# Substitutions in a minibinder against a tungsten formylmethanofuran dehydrogenase

The target is a Sphingobacterium protein annotated as tungsten formylmethanofuran dehydrogenase, and the sequence used may be a single domain of it. The site spans strands, helices and loops, and mixes hydrophobic side chains with histidines and many acidic residues.

Target sequence: MKKLQYNIDIIAPKELVADQMIGKETYPKWTTPFSPTSDFEGGWNKGNKIKFTSLDEHGKKHGVLAEIVEHIPHQFITMHHYGYLHGDQEITEGPELAGWENSFENYYFEEKEGVTTVRVEVTDDGEHSEHMNEIWPKALEKLKAMCEG

Starting design, a helical minibinder of 72 residues: SILKEIEELKERLKEAMREIFKDNPEALALAIEIIEKFFKNGISPFLAMFSIKELIEIVKWEAERRLKRLNQ

Structure prediction before any mutation:
Amino acid sequence: MKKLQYNIDIIAPKELVADQMIGKETYPKWTTPFSPTSDFEGGWNKGNKIKFTSLDEHGKKHGVLAEIVEHIPHQFITMHHYGYLHGDQEITEGPELAGWENSFENYYFEEKEGVTTVRVEVTDDGEHSEHMNEIWPKALEKLKAMCEG
Amino acid sequence: SILKEIEELKERLKEAMREIFKDNPEALALAIEIIEKFFKNGISPFLAMFSIKELIEIVKWEAERRLKRLNQ
């Protein structure tokens, strides 16, 4: 398993940047490079379960189930991907989930002199890095524009 | 079963690639390879986020990108 890393410098306080990144109204706006219907259901507090969702052409949900392993406000969020949505069905076990025990997504926020560096780490099995490298920078640029605009 | 549904998804993606790249056998071969690699260990968290329509576009994009790089 590899960790992919992405970062961006945003001229804004880390509190604003973190809040924009995980806000119910703002999350769908910066994540459109992943999906035009990208959204979440659930909470970001430690121990909360959260669903990262999108809709197919028939309006059915797809998505990833995660648990928030740690959340230090405006500093650090780590989550563990533990299953996925197939319509109304939550798939949390089975051979198709091999390796998911090591699948994490981490957000870091560090501010220096009015500039916040956002760092994202995502576990990857080595098969999706080209597409990830296309999408994540585009999403982070949207987050930057939202925070600076 | 979920594993059978994954194999059906792979075949639906390949059918879409055959139509998209019907006049470009090099791109089709790349697209088929990409699909097999994407699903070699089942479904990843990345792939679970996407509808079949979105996966079709992802595979198409990757195949065209690889073909462009081979021609450089």

All structures and outcomes below are computed, and none has been checked by experiment. Each mutant is built on and compared with the running best, initially the starting design. Target residues are labelled as such; all others belong to the binder.

## 1. S51D

S51, in the loop before helix 4, rests against target D56. For S51D, the predicted binding verdict is unfavorable, and S51 stays. The mutant cannot be placed reliably on the target, plausibly because the new carboxylate repels target D56 and nearby E57.

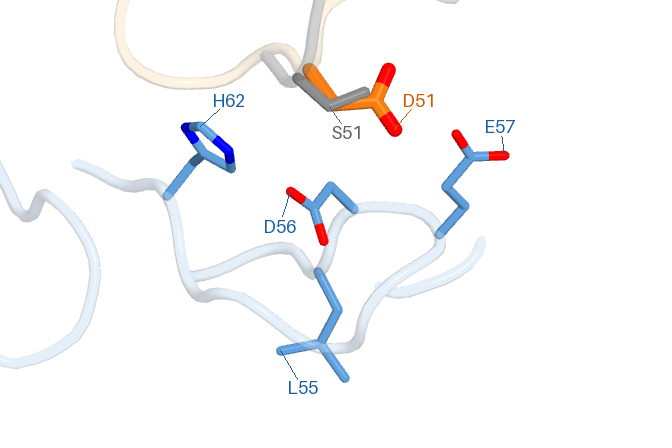
S51D with target L55, D56, E57 and H62, showing the old side chain in gray, the new one in orange and target residues in blue. Here and below, any dashes link polar atoms that lie close in one sampled model; the discussion ignores those that don't recur across predictions.

## 2. E5D

E5, in helix 1, hydrogen-bonds to target H86. With the change to aspartate, the computed outcome for binding is essentially no change, so E5 remains. The shorter side chain only grazes the histidine, suggesting that this hydrogen bond contributes little.

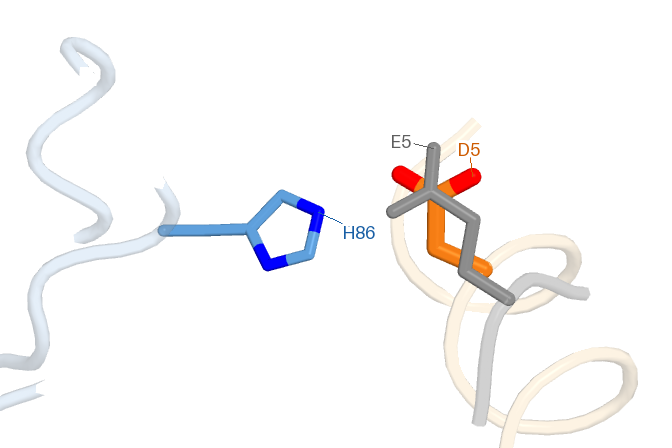
E5D beside target H86.

## 3. K40H+R65I

Loop residue K40 forms a salt bridge with target E127, and R65 in helix 4 forms another with target E130. Predicted affinity after K40H+R65I stands about level with that of the running best, which is retained. Neither new residue keeps a lasting contact, so both bridges appear dispensable, as exposed ion pairs often are.

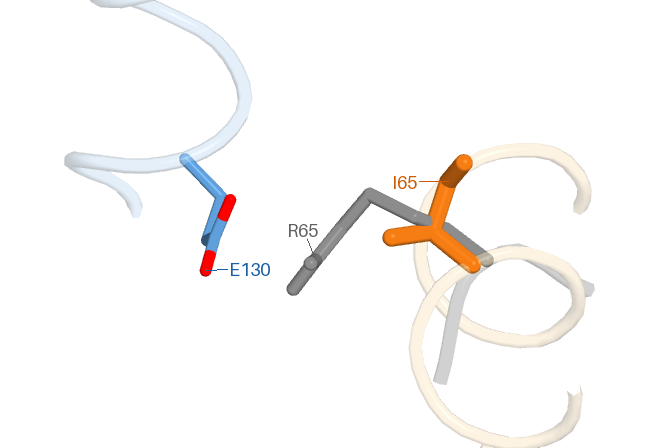
R65I beside target E130.

## 4. F38Y+E54P

F38, in helix 2, lies against target H128, while E54 in helix 4 hydrogen-bonds to target S35. The F38Y+E54P variant is predicted to bind less strongly and is dropped. No dependable binding mode emerges. Proline removes the hydrogen-bonding side chain and may distort the helix, and the tyrosine hydroxyl may fit poorly, but their effects cannot be separated.

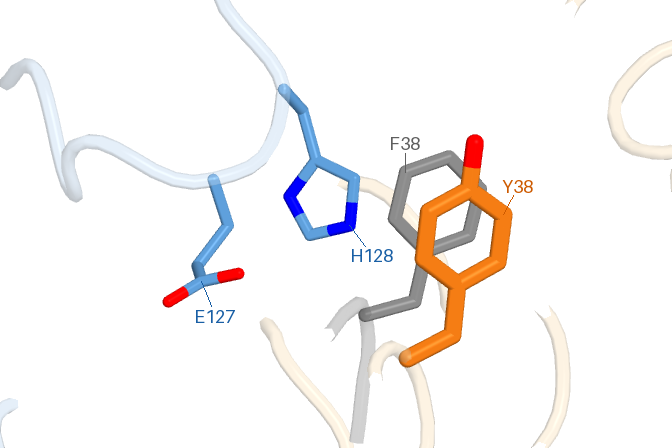
F38Y with target E127 and H128.

## 5. L47T

L47, in helix 3, leans on target H128. In silico, L47T should raise affinity for the target, and this mutant becomes the running best. T47 makes only light contact with the histidine, so the contacts do not explain the gain. A smaller, polar side chain may be easier to accommodate beside the imidazole ring.

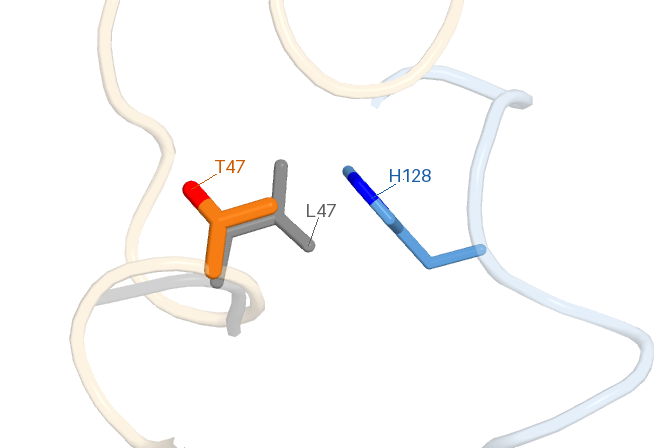
L47T beside target H128.

## 6. A48T+K53H

A48, in helix 3, sits against target Y84 and shares a backbone hydrogen bond with target G63; K53, in helix 4, brushes target E57. The modeled complex suggests that A48T+K53H greatly loosens binding relative to the running best, and the pair is discarded. The binder's placement becomes uncertain. A branched threonine may not fit where the backbones approach so closely, although K53H could also contribute.

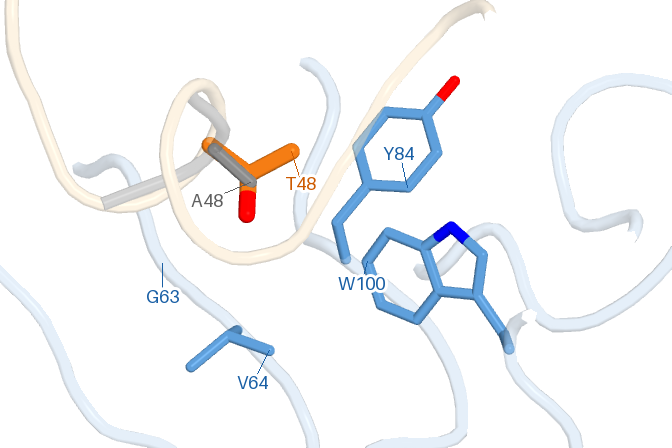
A48T with target G63, V64, Y84 and W100.

## 7. P45Y+I52F

P45, in helix 3, contacts target H81 and W100, whereas I52 in helix 4 scarcely reaches target E57. For P45Y+I52F, the predicted binding verdict is neutral, and neither is adopted. Y45 keeps the proline's partners and adds target V64, V122 and M132, while F52 stays peripheral. There seems to be room for an aromatic ring at position 45, but the added contacts bring the pair no net benefit.

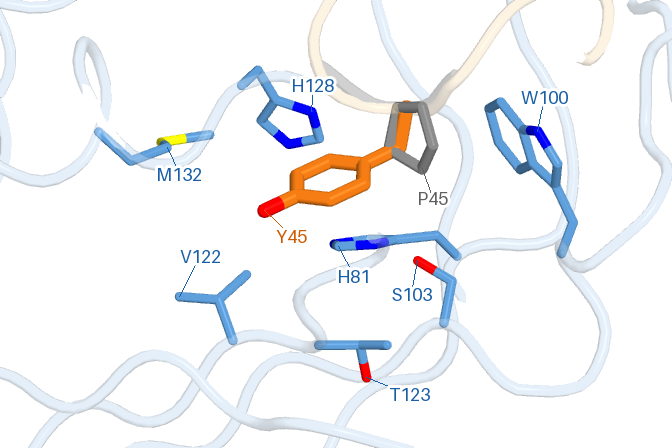
P45Y with target H81, W100, V122, M132 and neighboring residues.

## 8. F50S+R65K

Loop residue F50 lightly touches target F34, H62, H131 and I135, and R65 pairs with target E130. When F50S+R65K is introduced, the computed outcome for binding is a decline, and the running best stands. K65 preserves the salt bridge, but S50 retains only a faint contact with target H62. Loss of the ring near a hydrophobic patch is the likelier cause, since mutant 3 tolerates a harsher change at position 65.

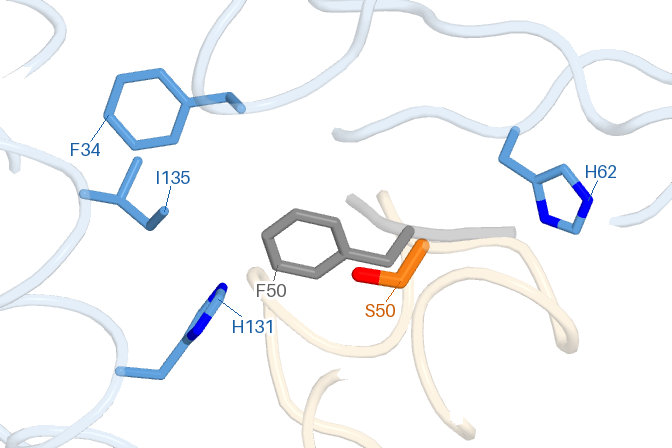
F50S with target F34, H62, H131 and I135.

## 9. E33D+E62L

E33, in helix 2, has no persistent target partner, and E62 in helix 4 lies near the similarly charged target E130. Predicted affinity after E33D+E62L stands above that of the running best, and both substitutions are carried forward with L47T.

D33 remains out of contact, while L62 settles against target E130 and H131. Elsewhere, F38 gains target H131, F46 trades that residue for target V122 and T123, and A48 loses its backbone bond to target G63. Replacing charge repulsion with nonpolar contact probably explains the gain, though E62L is not tested alone.

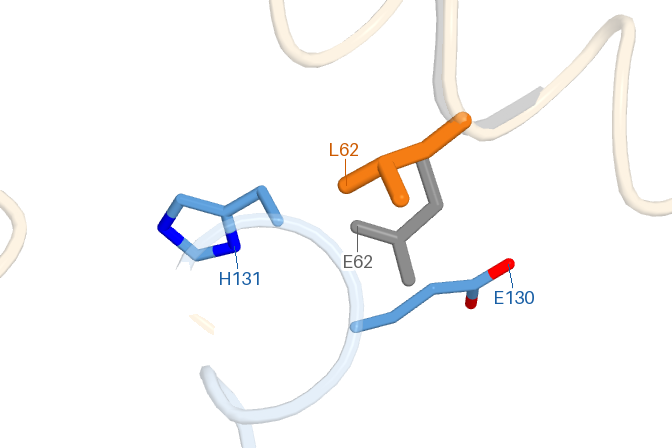
E62L with target E130 and H131.

## 10. S44V+E54L

S44, in the loop before helix 3, hydrogen-bonds to target H128, as E54 does to target S35. The S44V+E54L variant is expected to bind far less strongly and is rejected. It yields no well-defined complex. Neither new side chain can hydrogen-bond, which suggests that at least one of these polar contacts helps position the binder.

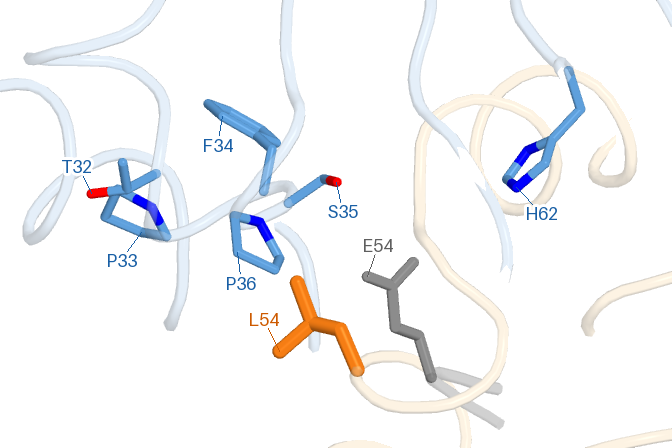
E54L with target F34, S35, P36, H62 and neighboring residues.

## 11. K40N

K40 lies along target E127 and forms a salt bridge with it. In silico, K40N should leave affinity about the same, so K40 is kept. N40 has no stable partner, while S44 and T47 gain hydrogen bonds to target D125 and H128, respectively. These may compensate, or the bridge may simply matter little, as mutant 3 implies.

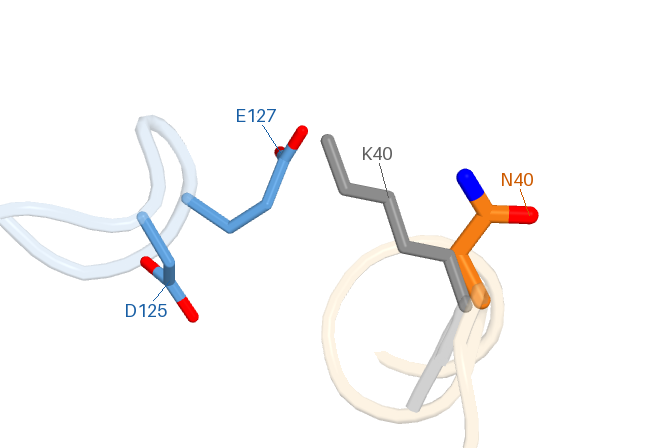
K40N with target D125 and E127.

## 12. K53L+R66G

In helix 4 of the running best, K53 contacts target E57 and R66 forms a salt bridge with target E130. The modeled complex suggests that K53L+R66G loosens binding, and the pair is set aside. L53 still meets target E57, but G66 offers no lasting contact. Removing positive charge near an acidic surface may be costly, and glycine may also destabilize the helix.

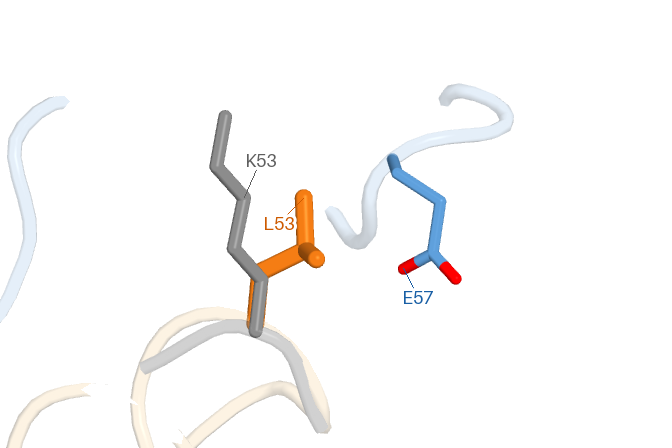
K53L beside target E57.

## 13. G42R

G42, in the loop after helix 2, makes slight contact with target E96. For G42R, the predicted binding verdict is unfavorable, and glycine stays. R42 reaches target E96 and A98, but F38 and L62 lose target H131, and F50 loses target I135. The larger, more constrained residue may reshape the loop and shift the binder away from that target helix.

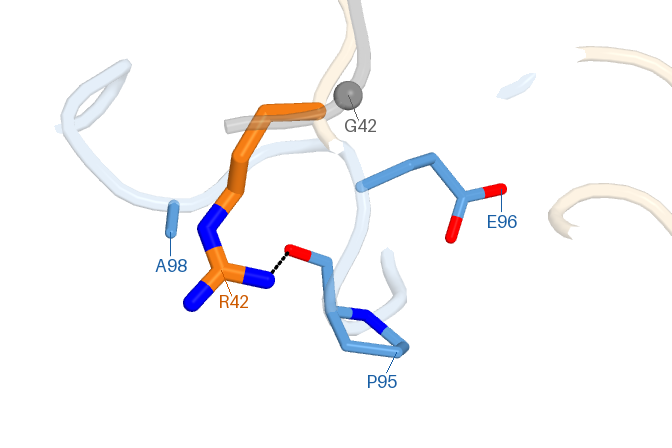
G42R with target P95, E96 and A98.

## 14. K37E+F50I

K37, in helix 2, contacts target E127, and F50 now nestles against target F34, M132 and I135. With K37E+F50I, the computed outcome for binding is a decline, and neither is retained. E37 hardly meets target E127, the K40 salt bridge disappears, and I50 only skims target F34, S54 and H62. Charge repulsion and poorer hydrophobic contact are both plausible causes.

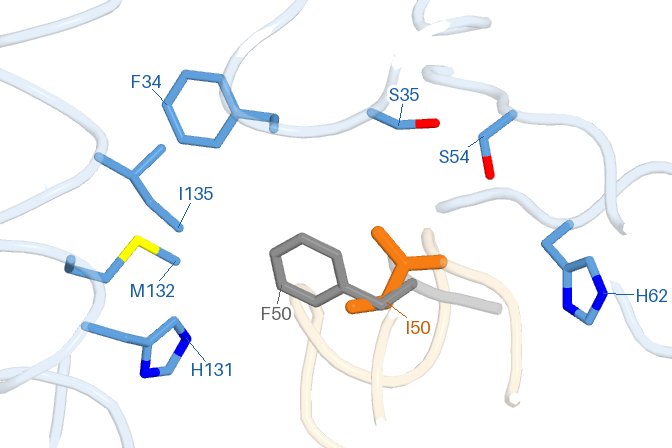
F50I with target F34, S54, H62, M132, I135 and neighboring residues.

## 15. K37N+F46V

K37 touches target E127, while F46 in helix 3 occupies a pocket formed by target L4, V122, T123, D124, H128 and M132. Predicted affinity after K37N+F46V stands roughly level with that of the running best, which is unchanged. N37 still meets target E127, V46 keeps only target H128 and M132, and T47 gains a hydrogen bond to target H128. Filling the whole pocket appears unnecessary.

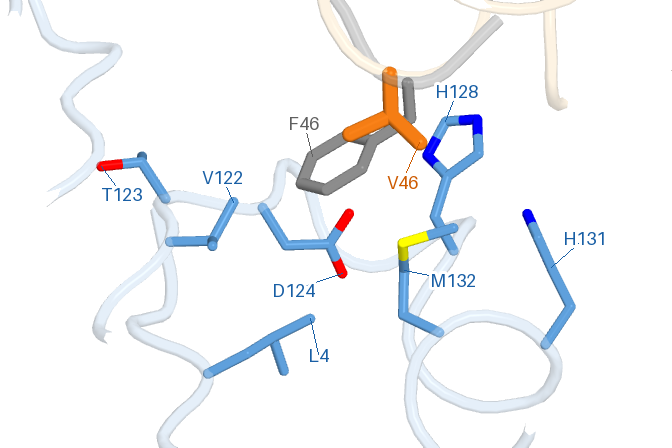
F46V with target L4, V122, T123, D124, H128, H131 and M132.

## 16. F38N

F38 rests on target H128 and H131. The F38N variant is predicted to bind less strongly, so phenylalanine remains. N38 hydrogen-bonds to target H128, but the ring's contacts are gone, and K37 and K40 disengage from target E127. A hydrogen bond seems a poor substitute for aromatic contact with these histidines.

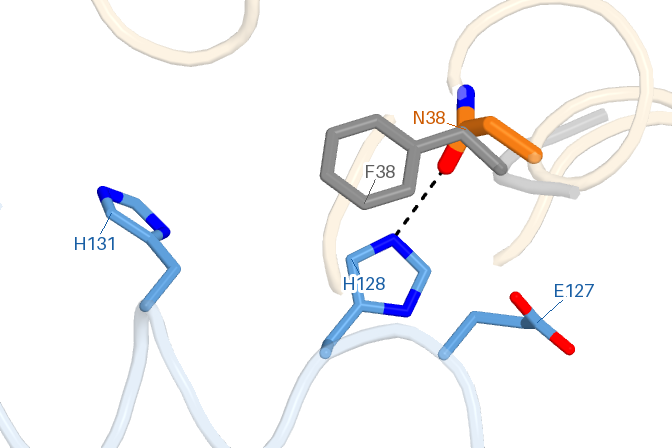
F38N with target E127, H128 and H131.

## 17. F46I

F46 extends from target H128 and M132 to target L4, V122, T123 and D124. In silico, F46I should raise affinity for the target, and it is carried forward. I46 retains target D124, H128 and M132; K40 gains a hydrogen bond to the backbone of target D125, while F50 loses target I135. Isoleucine may seat more easily than phenylalanine while filling more space than valine, although valine is seen only alongside K37N.

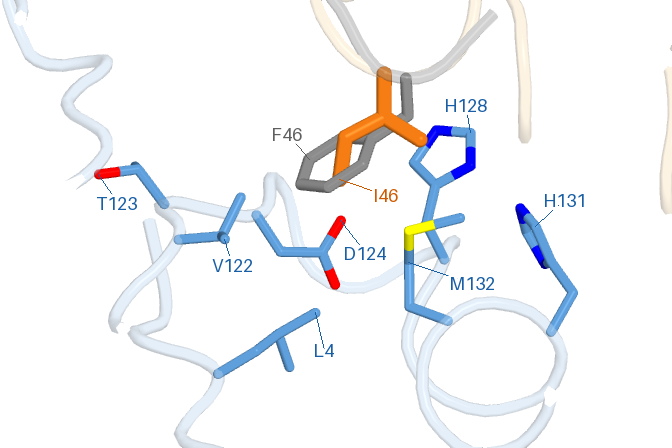
F46I with target D124, H128, M132 and neighboring residues.

## The best design

The best design carries E33D+F46I+L47T+E62L. It is predicted to bind far better than the starting design, and its interface is modeled with confidence.

Final sequence: SILKEIEELKERLKEAMREIFKDNPEALALAIDIIEKFFKNGISPITAMFSIKELIEIVKWLAERRLKRLNQ

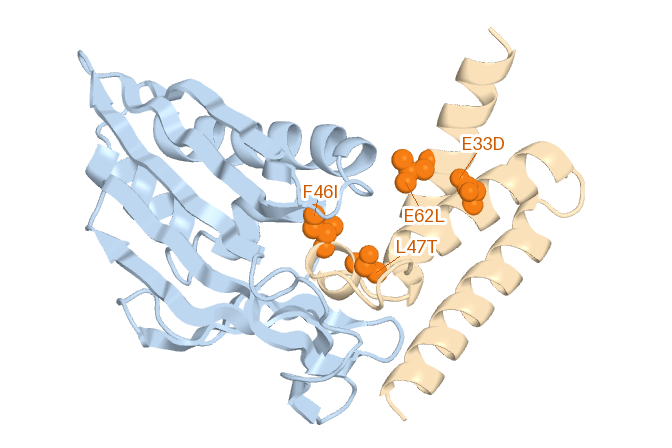
The final complex, with the target in pale blue, the binder in pale orange and side chains that differ from the start as orange spheres.

## What the predictions favor

The modeled interface centers on helix 3 and its flanking loops. I43, P45 and A48 cover target H81, Y84 and W100, while F38, S44, I46 and T47 surround target H128. The predictions favor phenylalanine at 38, isoleucine at 46 and threonine at 47, which hydrogen-bonds to target H128 in the final complex. They also prefer glycine to arginine at 42 and serine to aspartate at 51.

Paired substitutions give less direct support for a small residue at 48, an aromatic ring at 50, hydrogen-bonding side chains at 44 and 54, and a nonpolar residue at 62. The polar contacts of positions 5, 40 and 65 appear expendable.

The predictions argue against placing acidic side chains near target D56, E127 or E130, and more tentatively against proline or glycine in helix 4. Bulk added for extra contacts is no assurance of a gain: the larger residue fares worse at 42, and the mid-sized one fares best at 46.